The target is a bacterial peptidase A2 domain-containing protein. The site is a face of strands bordered by loops and a helix, with both hydrophobic and charged side chains.

Target sequence: MGLTSAVISISNLYNSKLRQTDNFLVDSGASLTVVPENIWKKLKIKPESEVFIHLANGKVLKRKTGFAKVKYLEKEVPTQVILGESDDSKLLGVLTLEEMGLILNPLKRTLEQNEIRM

Starting design, a 91-residue minibinder: QDDDDYEFESEEDLREFLEFFKRRARRFARLDPESEDFDESLLGSGVLKDAIRVLRKLARKTSGPLGRQFASVRRVFERLYRKVERRRRRQ

Here is the predicted structure of the unmutated complex.
Amino acid sequence: MGLTSAVISISNLYNSKLRQTDNFLVDSGASLTVVPENIWKKLKIKPESEVFIHLANGKVLKRKTGFAKVKYLEKEVPTQVILGESDDSKLLGVLTLEEMGLILNPLKRTLEQNEIRM
Amino acid sequence: QDDDDYEFESEEDLREFLEFFKRRARRFARLDPESEDFDESLLGSGVLKDAIRVLRKLARKTSGPLGRQFASVRRVFERLYRKVERRRRRQ
């Protein structure tokens, strides 16, 4: 089993000078992109609300959420993010991929443009 | 200070953000909160509250047709939020 990752740039929606490029793991099991604490605090991403995450072991985590801009190659889109804690992974989630028009090819482990075939 | 937090560098960026919410509204409107397949991580109350909070602020700050579009999209998210809350209460 191979892992798929992508180098993305994350920036503050209201201040394009606040940005950081980093490697994120593409995770088809994650709905929202996860940005660890050191990154979203450095970028001053505004917390808007909170979500509860139910783990398989029955524990419930609480995390802040907000909005940021994400760029991959030539595609740059606003997206909703989980504002993670310091030990959370850097995850690129399904909703962000959808906004960029990308899908994970599960056989090749690659990000591809979403195409309509008739 | 809330007003300063929602000041985009350009109208193009503001319009891009509106288009993002329109796409999300269409994406989420196709989901059925009553379905056994319903994924609360996509339509959890926090996800919808983020959208509603931001859209309300932008609709207030933005005049003219663009502001009305933000208000219109906000109402779609509020309708989705009510659907999700009704499902949660029945559990």
């Amino acid at each position: 089993m191979g892992l798929t990752s992508a180098v993305i740039s994350i920036s503050n929606l209201y201040n394009s000078k606040l940005r950081q490029t980093d490697n994120f793991l593409v995770d088809s099991g994650a709905s929202l992109t996860v940005v660890p604490e050191n990154i979203w605090k450095k970028l001053k991403i505004k917390p808007e609300s909170e979500v509860f995450i139910h783990l398989a072991n029955g524990k419930v985590l609480k995390r802040k959420t907000g909005f940021a801009k994400v760029k991959y190659l030539e595609k740059e889109v606003p997206t909703q993010v989980i504002l993670g804690e310091s030990d959370d992974s850097k995850l690129l989630g399904v909703l962000t991929l959808e906004e960029m028009g990308l899908i994970l090819n599960p056989l090749k482990r690659t990000l591809e443009q979403n195409e309509i075939r008739m | 200070q809330d007003d300063d937090d929602y000041e985009f560098e350009s109208e193009e960026d503001l319009r891009e953000f509106l288009e993002f919410f329109k796409r999300r509204a269409r994406r989420f409107a196709r989901l059925d909160p009553e379905s056994e397949d319903f994924d609360e991580s996509l339509l959890g109350s926090g996800v919808l509250k983020d959208a509603i909070r931001v859209l309300r602020k932008l609709a207030r700050k933005t005049s003219g047709p663009l502001g009305r579009q933000f208000a219109s999209v906000r109402r779609v998210f509020e309708r989705l939020y009510r659907k999700v809350e009704r499902r949660r209460r029945r559990q």

All structures and outcomes here are computed, not measured. Each step makes substitutions in the binder and is compared with the baseline, the best design so far.

## Step 1: Phe8 and Asp39

If Phe8 to His and Asp39 to Ser are made, binding is predicted to be far poorer. In the baseline, loop residue Phe8 rests against target Tyr14, while Asp39 in helix 2 only grazes target Ser31. The variant cannot be placed reliably. The more polar histidine may weaken the aromatic contact, but neither substitution is tested alone.

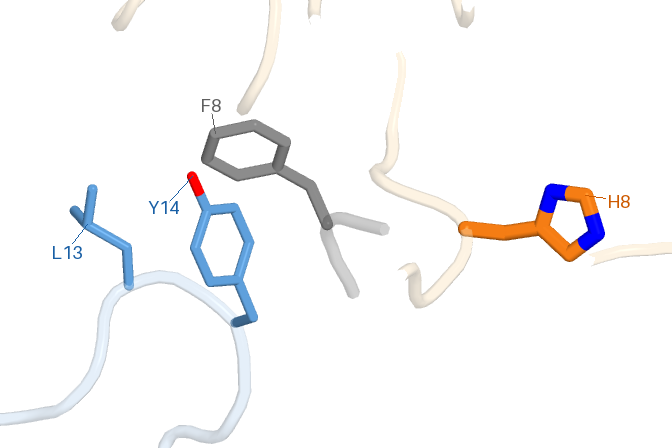
Phe8 to His, overlaid on the baseline pose near target Leu13 and Tyr14, with the old side chain gray, the new one orange and target residues blue. Throughout, dashed lines are the polar contacts of just the one model drawn; the discussion ignores those that don't recur across predictions.

## Step 2: Phe17 and Phe21

With Phe17 to Leu and Phe21 to Ser, modelled binding gets much worse. Both rings extend from helix 1 onto target Phe67, and Phe17 also meets target Leu13 and Pro78. No dependable pose emerges, plausibly because the smaller side chains leave this hydrophobic patch poorly covered.

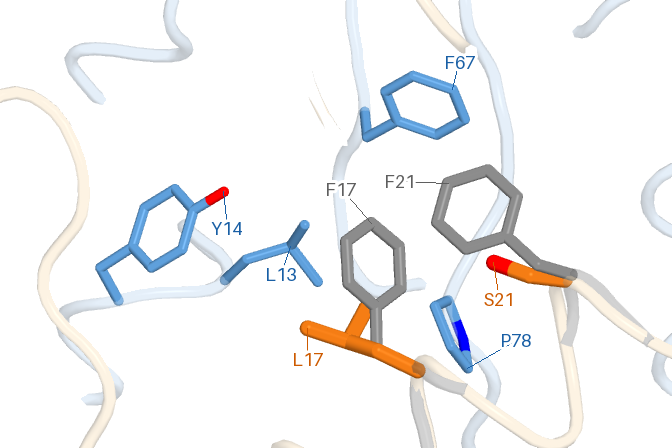
Phe17 to Leu and Phe21 to Ser, overlaid on the baseline pose near target Leu13, Phe67 and Pro78.

## Step 3: Phe17 and Val47

Phe17 to Glu with Val47 to Leu makes for a much worse predicted binder, with an uncertain pose. Val47 in helix 3 hydrogen-bonds to target Gln80 through its backbone, which leucine could also do. The likelier cost is a charge replacing the ring on the hydrophobic patch.

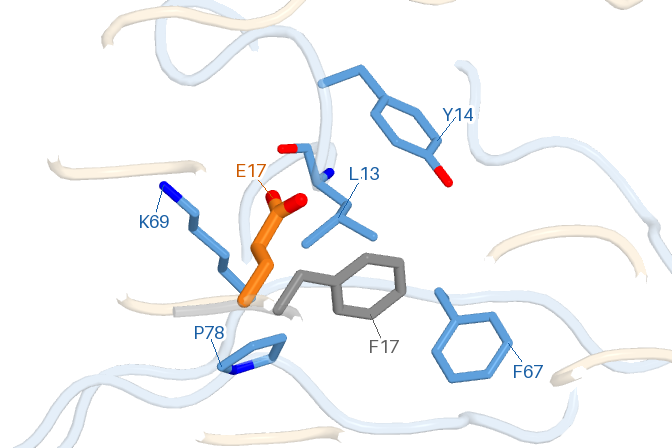
Phe17 to Glu, with target Leu13, Phe67 and Pro78.

## Step 4: Phe17, Phe20 and Asp50

For the variant with Phe17 to Glu, Phe20 to Tyr and Asp50 to Ala, predicted binding strength shrinks sharply. Phe20 in helix 1 covers target Phe67, Pro78, Thr79 and Glu99. Asp50 in helix 3 hydrogen-bonds to target Thr65, Gln80 and nearby backbone. The variant has no trustworthy pose, and Glu17 alone could account for that.

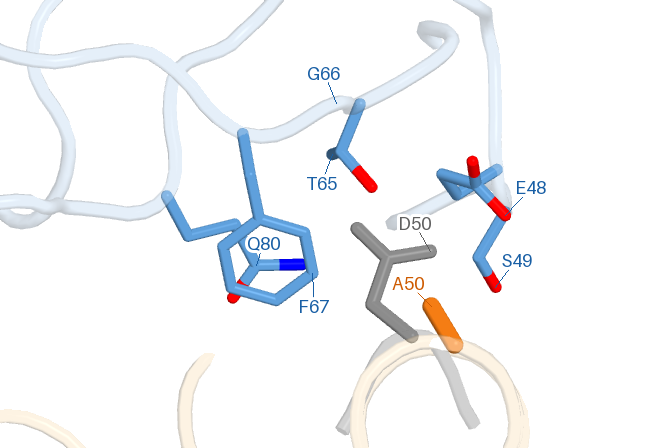
Asp50 to Ala, with target Ser49, Thr65, Gly66 and Gln80.

## Step 5: Phe21 and Ser41

If Phe21 to Met and Ser41 to Ile are made, predicted binding is better. Met21 keeps the contact with target Phe67. Position 41 in helix 2 trades a hydrogen bond to target Ser31 for contact with target Leu95.

Binder Phe8, Phe28 and Leu43 also reach target Leu13, Leu95 and Val51 respectively. This added hydrophobic contact may outweigh the losses, which include binder Arg24's salt bridge to target Glu99. Both substitutions enter the baseline.

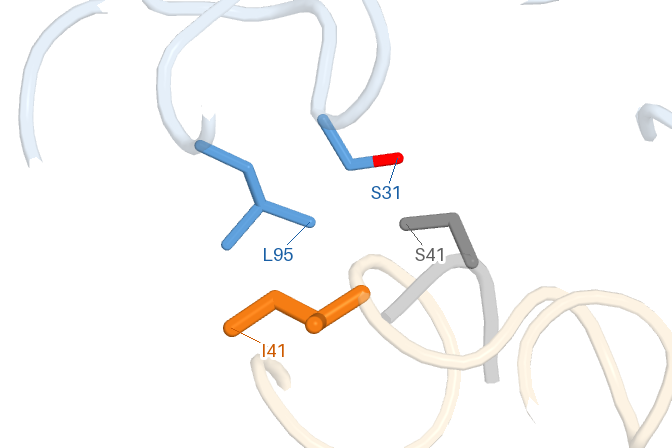
Ser41 to Ile, with target Ser31 and Leu95.

## Step 6: Phe20 and Val47

When it comes to Phe20 to Tyr and Val47 to Thr, predicted binding stays about where it was. Tyr20 keeps the ring's contacts and adds a hydrogen bond to the backbone of target Gln80. Thr47 retains its backbone bond but leans on target Gln80 instead of Leu32. Gains and losses may cancel, and neither substitution is kept.

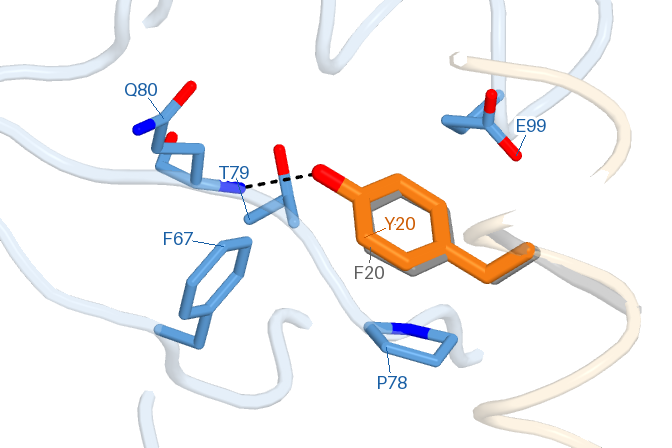
Phe20 to Tyr, with target Phe67, Pro78 and Gln80.

## Step 7: Glu16, Phe17 and Arg53

Glu16 to Asn, Phe17 to Gln and Arg53 to Glu make for a far worse binder in the model, which cannot settle on a pose. Glu16 in helix 1 had a salt bridge with target Lys69, and Arg53 in helix 3 lay against target Glu48. Removing a charge pair, making position 17 polar and putting acid beside acid could each contribute.

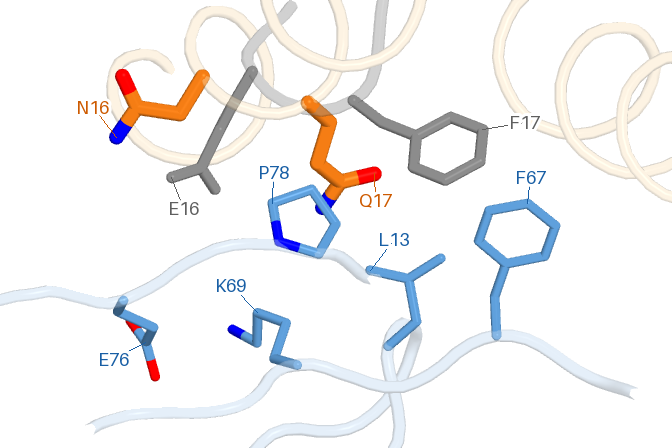
Phe17 to Gln and Glu16 to Asn, with target Phe67, Lys69 and Pro78.

## Step 8: Glu9 and Arg27

For the Glu9 to Leu and Arg27 to Leu variant, computed binding weakens greatly. Loop residue Glu9 lies along target Tyr14, Asn15 and Ser16, hydrogen-bonding to Ser16's side chain and backbone. Arg27 in helix 1 pairs with target Glu98. Leucine can supply neither interaction, which may be why the pose becomes unreliable.

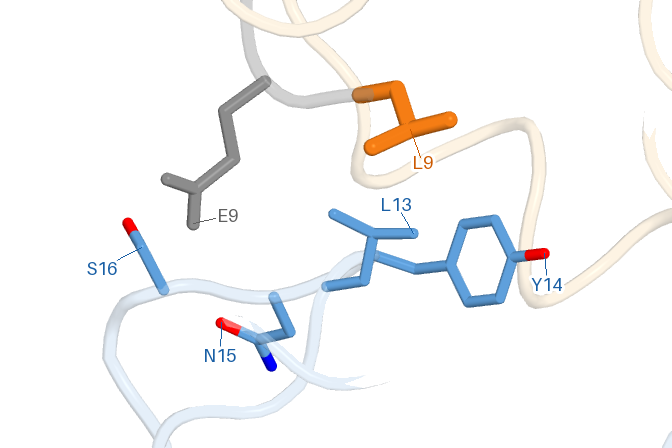
Glu9 to Leu, with target Tyr14, Asn15 and Ser16.

## Step 9: Phe28 and Asp50

If Phe28 to Leu and Asp50 to Gln are made, binding is expected to be poorer. Leu28 in helix 1 loses the ring's contact with target Leu95. Gln50 keeps the hydrogen bonds to target Thr65 and Gln80 and spreads onto Glu48 and Gly66, while binder Tyr6, Val47 and Arg53 lose contacts. The longer side chain may nudge its neighbors away. The baseline stands.

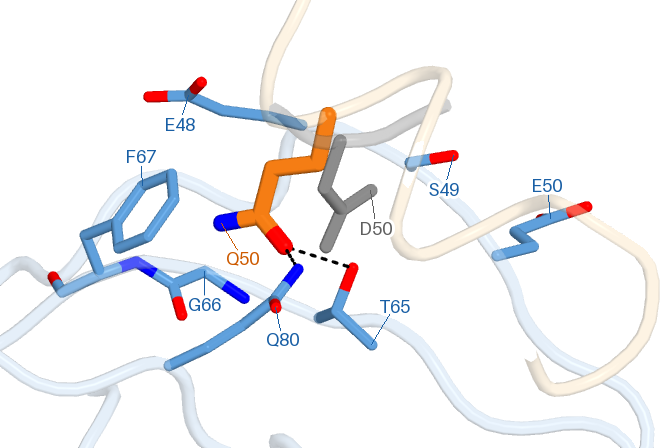
Asp50 to Gln, with target Glu48, Thr65, Gly66 and Gln80.

## Step 10: Glu40 and Ala51

With Glu40 to Tyr and Ala51 to Met, predicted binding is essentially unchanged. Glu40 in helix 2 had a backbone hydrogen bond to target Ser31, whereas Tyr40 bonds along the backbone of target Gly29, Ala30 and Ser31. Met51 in helix 3 rests on target Phe67, which alanine only brushed. The contacts do not explain the lack of gain, and the pair is not kept.

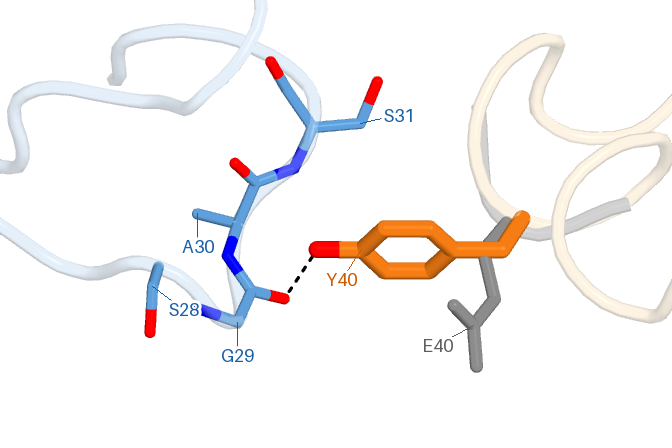
Glu40 to Tyr, with target Gly29, Ala30 and Ser31.

## Step 11: Glu9 and Phe17

Glu9 to Tyr with Phe17 to Trp makes for a much poorer predicted binder, without a credible pose. Tyr9 removes the carboxylate that held target Ser16. Trp17 is still aromatic but may be too bulky to sit among target Leu13, Phe67 and Pro78.

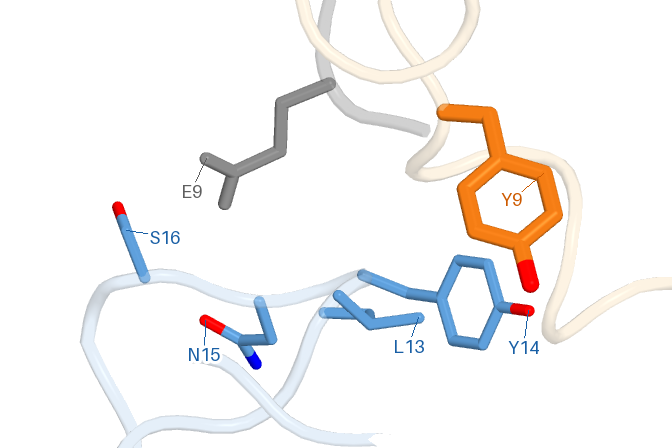
Glu9 to Tyr, overlaid on the baseline pose near target Tyr14, Asn15 and Ser16.

## Step 12: Arg23 and Arg24

For the Arg23 to His and Arg24 to Glu variant, predicted binding strength falls. Both sit in helix 1. His23 loses the salt bridge to target Glu99, and Glu24 leaves target Leu95 to lie against Glu99, a like charge. Binder Asp13 and Glu16 also lose their bridges to target Lys69, suggesting that repulsion shifts the helix.

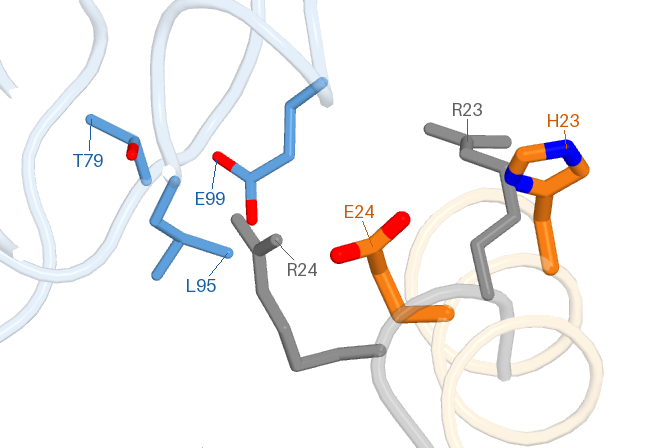
Arg24 to Glu and Arg23 to His, with target Leu95 and Glu99.

## Step 13: Arg24 and Arg53

If Arg24 to Glu and Arg53 to Thr are made, binding is likely to be far poorer. Glu24 again crowds target Glu99, and the bridges to target Lys69 again disappear, which points to the shared substitution. The shorter Thr53 also gives up the hydrogen bond to target Glu48's backbone and hardly reaches that residue, perhaps deepening the loss.

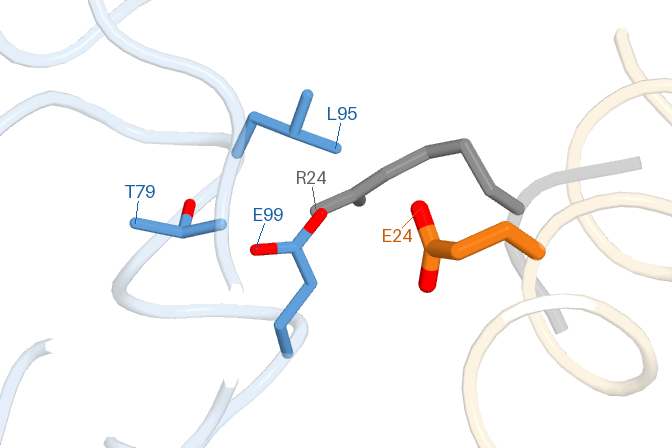
Arg24 to Glu, with target Thr79, Leu95 and Glu99.

## Step 14: Tyr6 and Glu9

When it comes to Tyr6 to Lys and Glu9 to Asn, modelled binding gets far worse and the pose is uncertain. Loop residue Tyr6 lay against target Lys46 and hydrogen-bonded to target Glu48. Lys6 may be repelled by Lys46, and the shorter, neutral Asn9 may hold target Ser16 poorly.

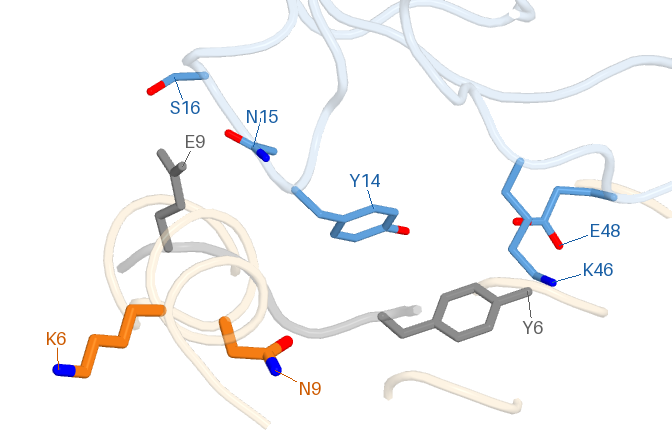
Glu9 to Asn and Tyr6 to Lys, overlaid on the baseline pose near target Ser16, Lys46 and Glu48.

## Step 15: Glu9, Phe20 and Arg27

Glu9 to Trp, Phe20 to Gln and Arg27 to Tyr make for a far weaker predicted binder that cannot be positioned with confidence. They remove the carboxylate at target Ser16, a ring over target Phe67 and Pro78, and the charge facing target Glu98. Any of these could be responsible.

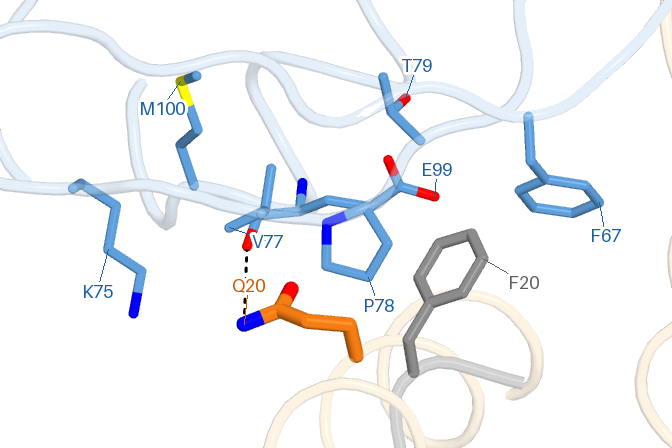
Phe20 to Gln, with target Phe67, Pro78, Thr79 and Glu99.

## Step 16: Asp5, Phe28 and Asp50

For the variant with Asp5 to Glu, Phe28 to Leu and Asp50 to Ala, predicted binding strength grows. Loop residue Glu5 keeps the salt bridge to target Lys46, and Leu28 again lacks a steady contact. Ala50 gives up aspartate's hydrogen bonds and touches target Glu48.

Binder Leu43 gains a backbone hydrogen bond with target Phe52 and contact with target Ile53, and Arg24 regains its bridge to target Glu99. Since Leu28 also appears in step 9, the small, neutral Ala50 may be what lets the binder settle, though Glu5 could contribute. All three substitutions are kept.

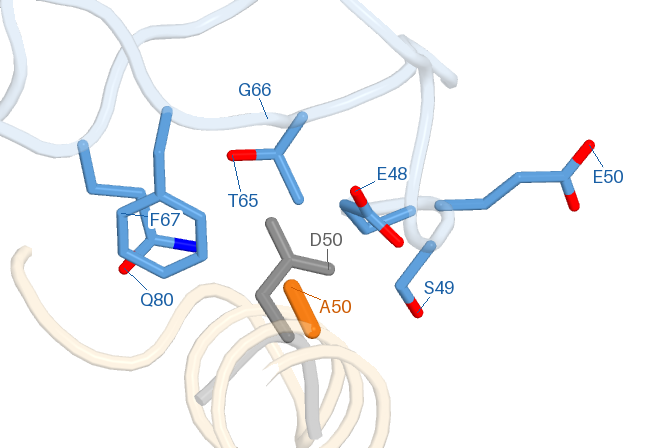
Asp50 to Ala, with target Glu48, Ser49, Thr65 and Gln80.

## What the target wants

The best design comes from step 16 and carries Asp5 to Glu, Phe21 to Met, Phe28 to Leu, Ser41 to Ile and Asp50 to Ala. It is predicted to bind far better than the start, with a confidently modelled interface.

Final sequence: QDDDEYEFESEEDLREFLEFMKRRARRLARLDPESEDFDEILLGSGVLKAAIRVLRKLARKTSGPLGRQFASVRRVFERLYRKVERRRRRQ

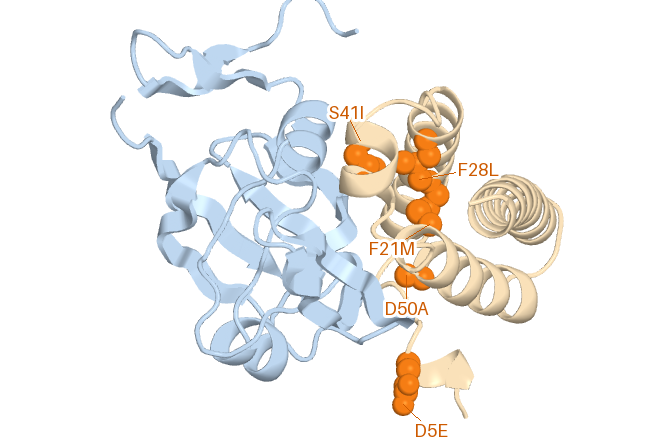
The final complex, with the target pale blue, the binder pale orange and side chains that differ from the start as orange spheres.

The predictions favor hydrophobic cover of target Leu13, Phe67 and Pro78: phenylalanine at binder position 17, phenylalanine or tyrosine at 20, and methionine as an option at 21. They also favor keeping binder Glu9 against target Ser16. Every variant replacing Phe17 or Glu9 fares far worse, although each carries other substitutions too.

Around this core, the favored design matches charges. Acidic binder residues 5, 13 and 16 face target Lys46 and Lys69, while binder arginines 23, 24, 27 and 53 face target Glu99, Glu98 and Glu48. Binder Tyr6, Phe8 and Leu43 add nonpolar contact, and position 50 appears to suit a small side chain.

The predictions argue against an acid at binder position 24, polar replacements on the hydrophobic patch, and assuming that extra contacts alone will strengthen binding.